The target is an HPt domain-containing protein from Aspergillus.

Target sequence: MAEETFEKKLRKLPSDAVDLETFYEIVYMDDDDSHAYSAEIVYGFFSQAEESFKEIDEALKQKELGVIVKTAKFLEGSSQTLGLSKVTDGLLKIQDDCNKQIEDGNEELDSFLERIMKALKSVKADYSVVKGAFKEVYDIEDDEEDDEDN

Starting nanobody, numbered sequentially along the chain: QVQLQESGGGLVQAGSSLRLACAATGSKFRYMSLGWYRQAPGKQRGMVAIISVIGKTEYADSVKGRFTISRDNAKNTVYLQMNSLKPEDTATYYCHAARPYLAGGYVVEDDYWGQGTQVTVSS

The predicted pose of the binder on its target:
């Protein structure tokens, strides 16, 4: 049917941001050449990631470090399963820093939260790159609606 | 919170056509698998048609060739075009949206259902 082949599209994924060997485990779950199942998993992840980012943003406002750790751990697990190397590493760093602050508390809280906010911004940027790359792989044409925010 | 609202049901003669629509609020349909299910009195709810995020469709054998599911992501709406209706198509038709995602290595599914719209086909 249509070529460019799906495998060629996958090779366009940024190798420093997506571990393709890991992502192939998701692709192997596809029943056929439409790749609809792996597309559903990837797009479901987009929805859950964006909800998780909102939850972490709110937890930053509320200064609830435990909620930040819990939410980042959840999203990190999903990111790791998809092979999202940079997103995973950034979420791990946020978890580690928050756990150290909870246990030790040696940094002034407002300064610490500002540093976490900057780390989260970096994770969101890495996420946006990966999201754009996967939209190209699966030929989804709806990226302009993501810009409708308030 | 995703909310689904069906429309387009009614009472029609056998051989007629109807088009059901389901509009969503609260989230983007484009990230979801969408479907139509139906339930006749005394029966379990059964799949009629589903359409994936990439547009792949699947139909129950009883409706193949007569029904067509489609989606309009810009309008946040899914449709079911029902042609050559038969009395056995009489049922409440429900819109369904699903959002599978990974949770610690497990696939977790969020399901959303509409209230249903009645389709009655008389002979």
């Amino acid at each position: 049917m249509a070529e460019e082949t799906f495998e060629k599209k996958l090779r366009k994924l940024p190798s420093d941001a997506v571990d393709l060997e890991t992502f192939y485990e998701i692709v192997y779950m596809d029943d056929d050449d439409s790749h609809a199942y792996s597309a559903e998993i990837v797009y479901g992840f987009f929805s859950q990631a964006e909800e998780s980012f909102k939850e972490i943003d709110e937890a930053l406002k509320q200064k609830e470090l435990g909620v930040i750790v819990k939410t980042a751990k959840f999203l990190e697990g999903s990111s790791q399963t998809l092979g999202l190397s940079k997103v995973t590493d950034g979420l791990l760093k946020i978890q580690d820093d928050c756990n150290k602050q909870i246990e030790d508390g040696n940094e002034e809280l407002d300064s610490f939260l500002e540093r976490i906010m900057k780390a989260l911004k970096s994770v969101k940027a890495d996420y946006s790159v990966v999201k754009g790359a996967f939209k190209e792989v699966y030929d989804i044409e709806d990226d302009e609606e993501d810009d409708e925010d308030n | 919170q995703v909310q689904l609202q069906e429309s387009g049901g009614g009472l029609v003669q056998a051989g007629s056509s109807l088009r059901l629509a389901c509009a969503a609020t609260g989230s983007k349909f484009r990230y979801m698998s969408l479907g139509w299910y139906r339930q006749a009195p005394g029966k379990q709810r059964g799949m009629v048609a589903i359409i994936s995020v990439i547009g792949k469709t699947e139909y129950a054998d009883s409706v193949k060739g007569r029904f067509t599911i489609s989606r309009d992501n810009a309008k946040n709406t899914v449709y079911l075009q029902m042609n050559s209706l038969k009395p056995e198509d009489t049922a409440t038709y429900y819109c369904h949206a699903a959002r599978p995602y990974l949770a610690g290595g497990y696939v977790v599914e969020d399901d959303y259902w509409g209230q249903g719209t009645q389709v009655t086909v008389s002979s």

All structures and changes in binding described here are computational predictions, and none was measured.

The first step combined three replacements in the nanobody, S33T in CDR1 with A98R and E109F in CDR3, and predicted affinity increased. The starting design could not be placed on the target with confidence, whereas this one could. Binder T33 donated a hydrogen bond to target E40, binder R98 formed a salt bridge with the same glutamate, and binder F109 brushed target Y37 and E40. Adding a positive charge and removing a negative one plausibly suited this acidic spot, although the step could not separate the three contributions. All three were carried forward.

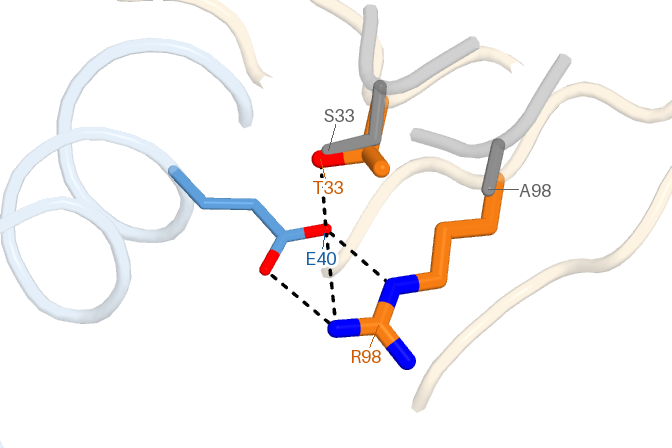
Binder replacements S33T and A98R beside target E40, with old side chains in gray, new ones in orange and target residues in blue. In every panel, a dashed line is a polar contact in that particular model; the text goes by what most predictions agree on, which may be fewer bonds.

Next came R98K in CDR3, which was predicted to impair binding severely. Arginine had paired with target E40, and with lysine there was no longer a reliable pose. Both carry a positive charge, so charge alone was apparently insufficient. The longer reach of arginine, or its ability to offer a carboxylate two hydrogen bonds at once, may have mattered. R98 stayed.

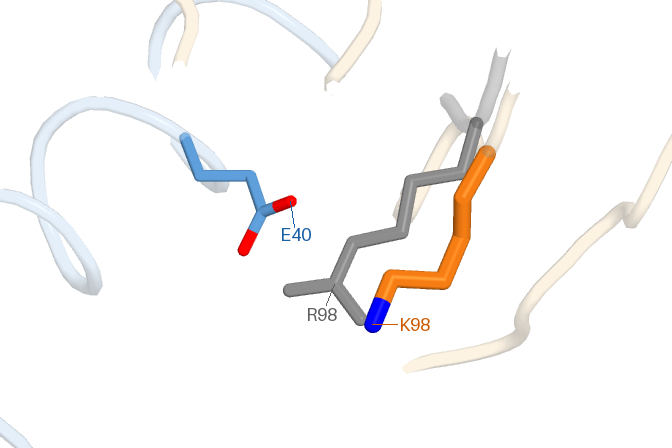
Binder replacement R98K with target E40.

P100I, also in CDR3, ranked lower than the best design so far. The proline had rested against target E40, I41 and G44, while isoleucine kept only E40. Binder R99 gained contact with target G44, but binder L102 lost its backbone hydrogen bond to target Q48, and binder V107 came away from target I41. A bulky, branched side chain probably shifted the loop on the helix, and the replacement was dropped.

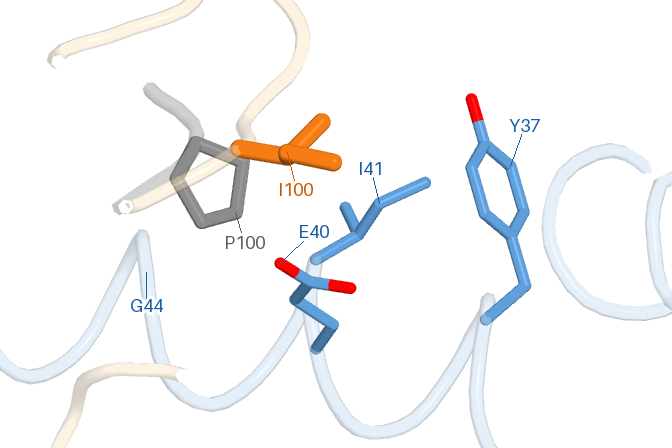
Binder replacement P100I with target Y37, E40, I41 and G44.

With R30T in CDR1, predicted affinity was essentially unchanged. The arginine had mixed surroundings, forming a salt bridge with target D142 while sitting near the like charges of target K131 and K135. Threonine gave up both the attraction and the repulsion, and only grazed target Y43 and D143. The two effects may have cancelled, and R30 remained in place.

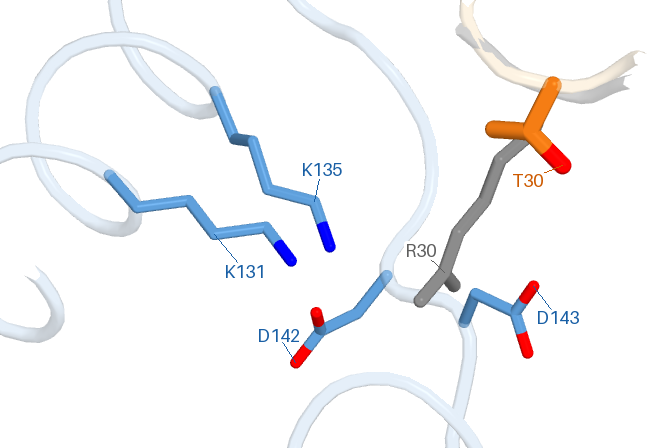
Binder replacement R30T with target K131, K135, D142 and D143.

The neighboring CDR1 replacement, Y31L, was expected to give a much weaker binder. The tyrosine had lain against target Y43, F46, S47 and E50 and made hydrogen bonds to target E50 and K131. Leucine has neither the flat ring nor the hydroxyl, and the model could not settle on a pose with it. This suggested that Y31 was an anchor, and it was retained.

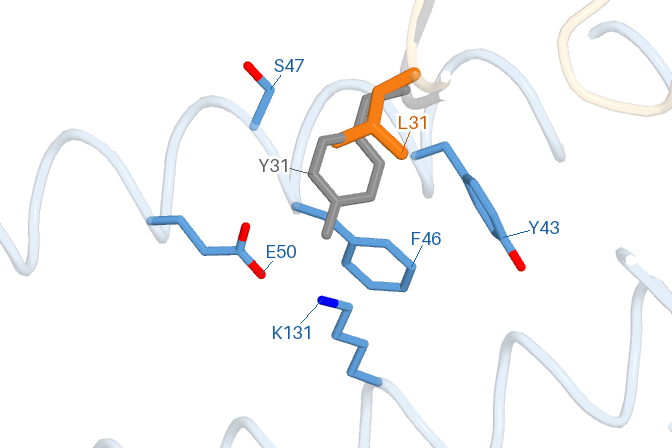
Binder replacement Y31L with target Y43, F46, S47, E50 and K131.

The next step made T33S in CDR1, E58D in CDR2 and P100V in CDR3 together, and the design ranked far lower. Beforehand, binder T33 had hydrogen-bonded to target E40, binder P100 had touched target E40, I41 and G44, and binder E58 had no consistent partner. Afterward the binding position was uncertain. Valine branches close to the backbone, as isoleucine does, so it may have fitted poorly at position 100, but the loss could not be assigned to any one replacement. None was kept.

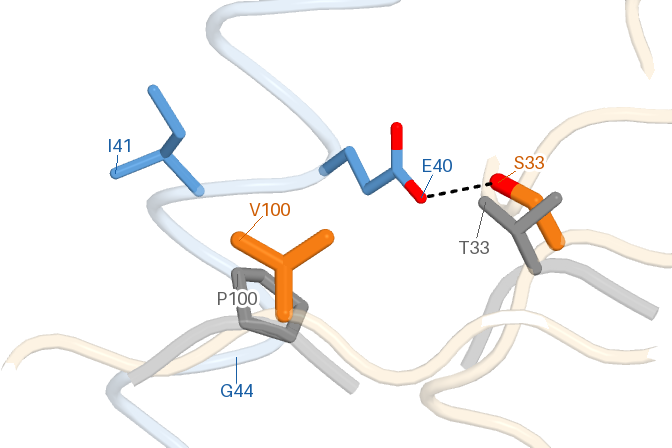
Binder replacements P100V and T33S with target E40, I41 and G44.

Predicted affinity decreased sharply with Y101F in CDR3. The tyrosine had leaned on target Q48, and removing just its hydroxyl left the design without a dependable pose. No hydrogen bond had been seen for that group, so the contacts did not explain the size of the effect. Y101 was kept.

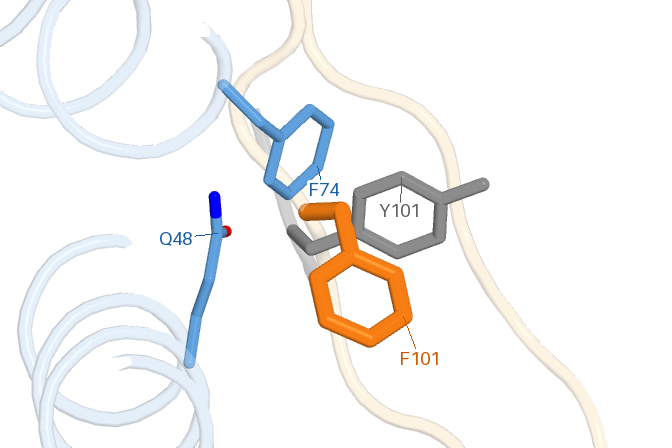
Binder replacement Y101F with target Q48 and F74.

P100A in CDR3 was predicted to improve binding greatly. Alanine preserved the proline's contacts with target E40 and I41 and gave up the one with G44. Elsewhere, binder R30 was no longer close to the like charge of target K131. These modest changes did not fully account for the gain. One possibility is that a methyl group suited the tight space, while removing the proline ring let the loop settle more comfortably. This became the best design so far.

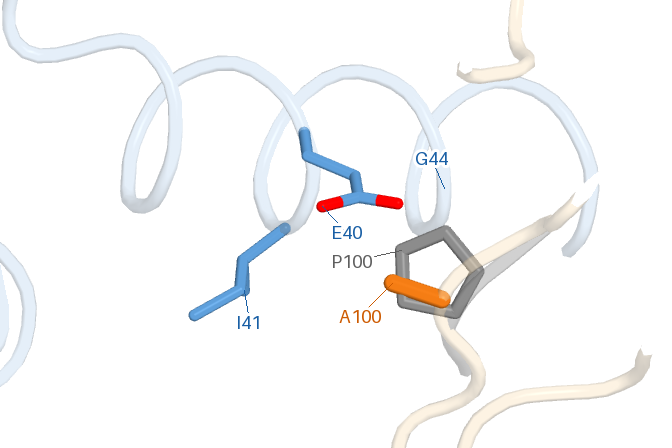
Binder replacement P100A with target E40, I41 and G44.

In CDR2, I54L ranked lower. Isoleucine had touched target S34, A36 and I140, whereas leucine touched A39, Y138 and I140, and binder R30 picked up a salt bridge with target D146. The two side chains have the same size and similar hydrophobicity, so the position of the branch probably determined how well each fitted. I54 stayed.

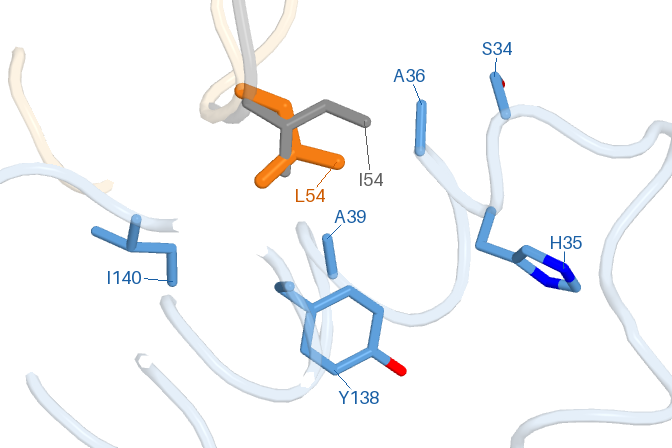
Binder replacement I54L with target S34, H35, A36, A39, Y138 and I140.

A100K in CDR3 was expected to make a weaker binder. Lysine kept the alanine's contacts with target E40 and I41, reached target Y37 and formed its own salt bridge with E40. However, binder R98 lost its bridge to that glutamate, and binder L102 lost both its backbone hydrogen bond to target Q48 and its packing against target S78. Binder R99 and Y101 moved against target G44, and binder R30 again approached target K131. The lysine seemed to compete with R98 and disturb the loop, so A100 was retained.

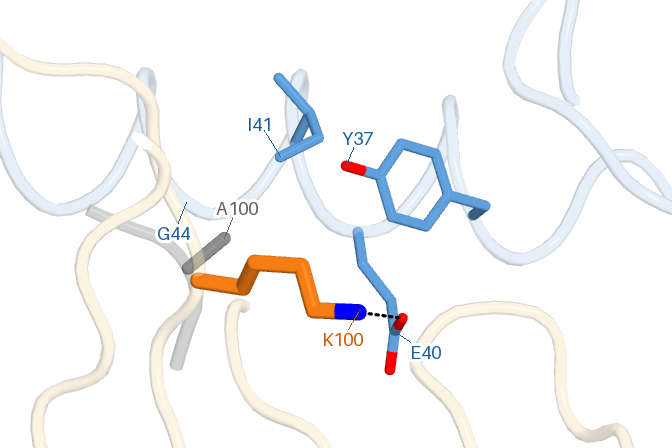
Binder replacement A100K with target Y37, E40, I41 and G44.

Back in CDR1, Y31M caused a large decrease in predicted affinity. Methionine still lay against target Y43, F46 and S47, but lost the tyrosine's packing on E50 and its hydrogen bonds to E50 and K131. A new salt bridge between binder K28 and target E50 did not compensate. Together with the leucine result, this suggested that hydrophobic bulk could not substitute for a ring with a polar tip. Y31 remained.

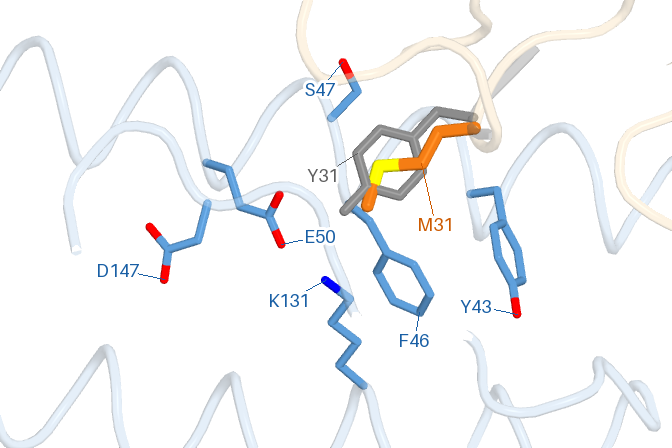
Binder replacement Y31M with target Y43, F46, S47, E50, K131 and D147.

The CDR1 charge reversal R30E was predicted to improve binding. Arginine had bridged to target D142 at the cost of sitting near target K135, and glutamate turned that lysine into a salt-bridge partner. Binder K28 also paired with target E50, while binder I54 lost contact with target S34. Since neutral threonine had made little difference in an earlier design, the benefit probably came from adding an attraction as well as removing a repulsion. R30E was carried forward.

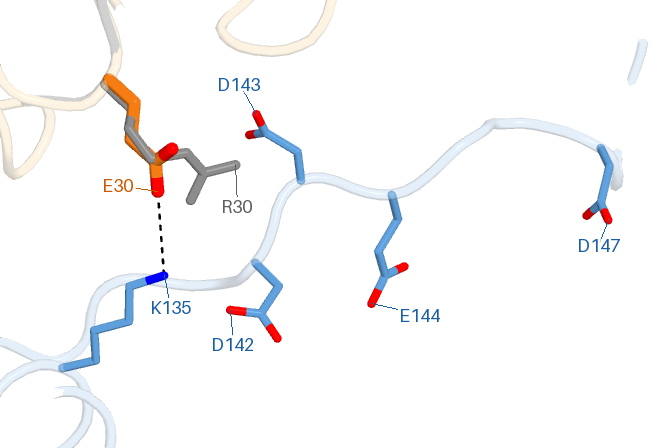
Binder replacement R30E with target K135, D142, D143, E144 and D147.

V107P in CDR3 ranked level with the best design so far. Valine had touched target I41, proline touched both I41 and M29, and binder I54 regained contact with target S34. The loop apparently tolerated a rigid residue here, but the added contacts brought no clear predicted benefit, and V107 stayed.

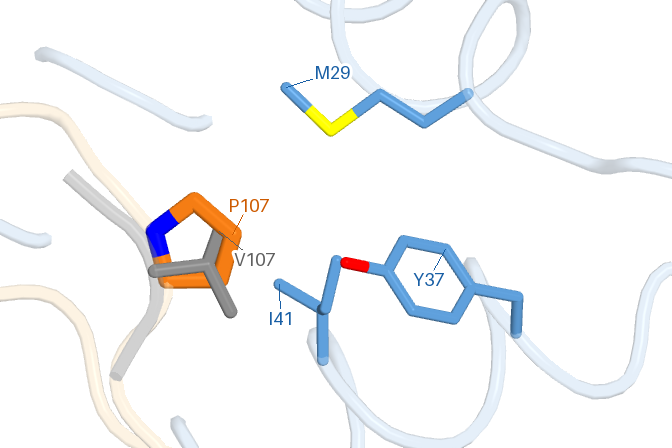
Binder replacement V107P with target M29, Y37 and I41.

V107I at the same site left predicted affinity about where it was. Isoleucine likewise kept the contact with target I41 and extended to M29. The position seemed to accept several modest nonpolar side chains, with little to gain from reaching the methionine. This replacement was not adopted either.

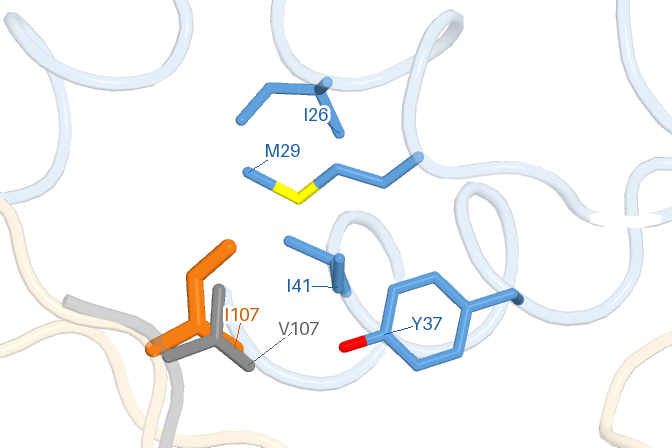
Binder replacement V107I with target I26, M29, Y37 and I41.

With A100N in CDR3, the design was expected to be a weaker binder. Asparagine added a hydrogen bond to target E40 but lost the alanine's contact with I41. The binder also lost the packing of V53 on target E40, the packing of F109 on target Y37, and the backbone hydrogen bond from L102 to target Q48. That bond had also disappeared with isoleucine and lysine, supporting the idea that larger side chains at position 100 displaced the loop. Alanine was kept.

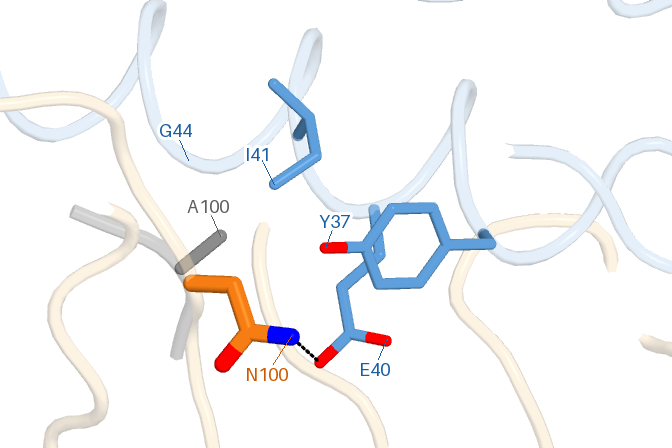
Binder replacement A100N with target Y37, E40, I41 and G44.

A step combining E30F and Y31F in CDR1 with F109V in CDR3 was predicted to impair binding substantially. Binder F30 traded the salt bridge to target K135 for packing against target Y43, K135, I140 and D143. Binder F31 kept the tyrosine's packing but could not hydrogen-bond to target E50 or K131, and binder V109 lost the phenylalanine's hold on target Y37 and E40. Binder V53 also left target E40 and Y43, and binder A100 left target I41, although binder I54 gained target S34, and binder R99 and Y101 gained target G44. The lost polar bonds were a plausible cause, but no single replacement could be blamed. All three were discarded.

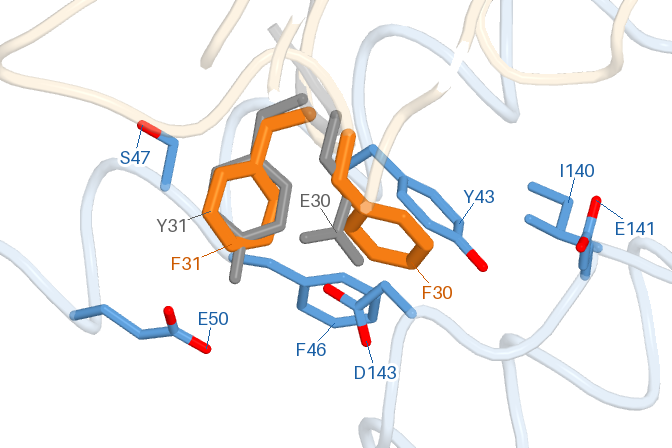
Binder replacements Y31F and E30F with target Y43, F46, S47, E50, I140, E141 and D143.

The best design overall carried R30E, S33T, A98R, P100A and E109F. It ranked far higher than the starting nanobody and had a confidently predicted interface.

Final sequence: QVQLQESGGGLVQAGSSLRLACAATGSKFEYMTLGWYRQAPGKQRGMVAIISVIGKTEYADSVKGRFTISRDNAKNTVYLQMNSLKPEDTATYYCHARRAYLAGGYVVFDDYWGQGTQVTVSS

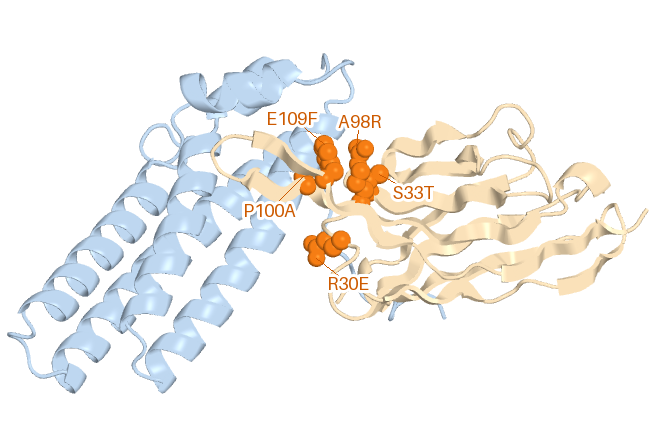
The whole final complex, with the target in pale blue, the binder in pale orange and side chains that differ from the start as orange spheres.

The predictions favor a binder that lies along the target helix containing E40 to E51. Target E40 was best served by arginine at binder position 98, accompanied by a hydrogen bond from T33 and packing from F109, though those two were never tested alone. Binder position 31 favored tyrosine, with its ring against target Y43 and F46 and hydrogen bonds to target E50 and K131. Position 101 also favored tyrosine, for less clear reasons. Alanine at position 100 appeared to leave room for binder L102 to pack among target I41, F45, S78 and L82 and make backbone hydrogen bonds to Q48 and S78.

Around that core, the model preferred glutamate at binder position 30, facing target K135, and isoleucine at 54, against target A36, Y138 and I140, while position 107 accepted valine, isoleucine or proline. Binder K28, K56 and R99 paired with target E50, D32 and E51 respectively, but were not varied. The predictions argue against aliphatic side chains at 31, lysine at 98, phenylalanine at 101, and larger residues at 100, even those that add a bond of their own to target E40.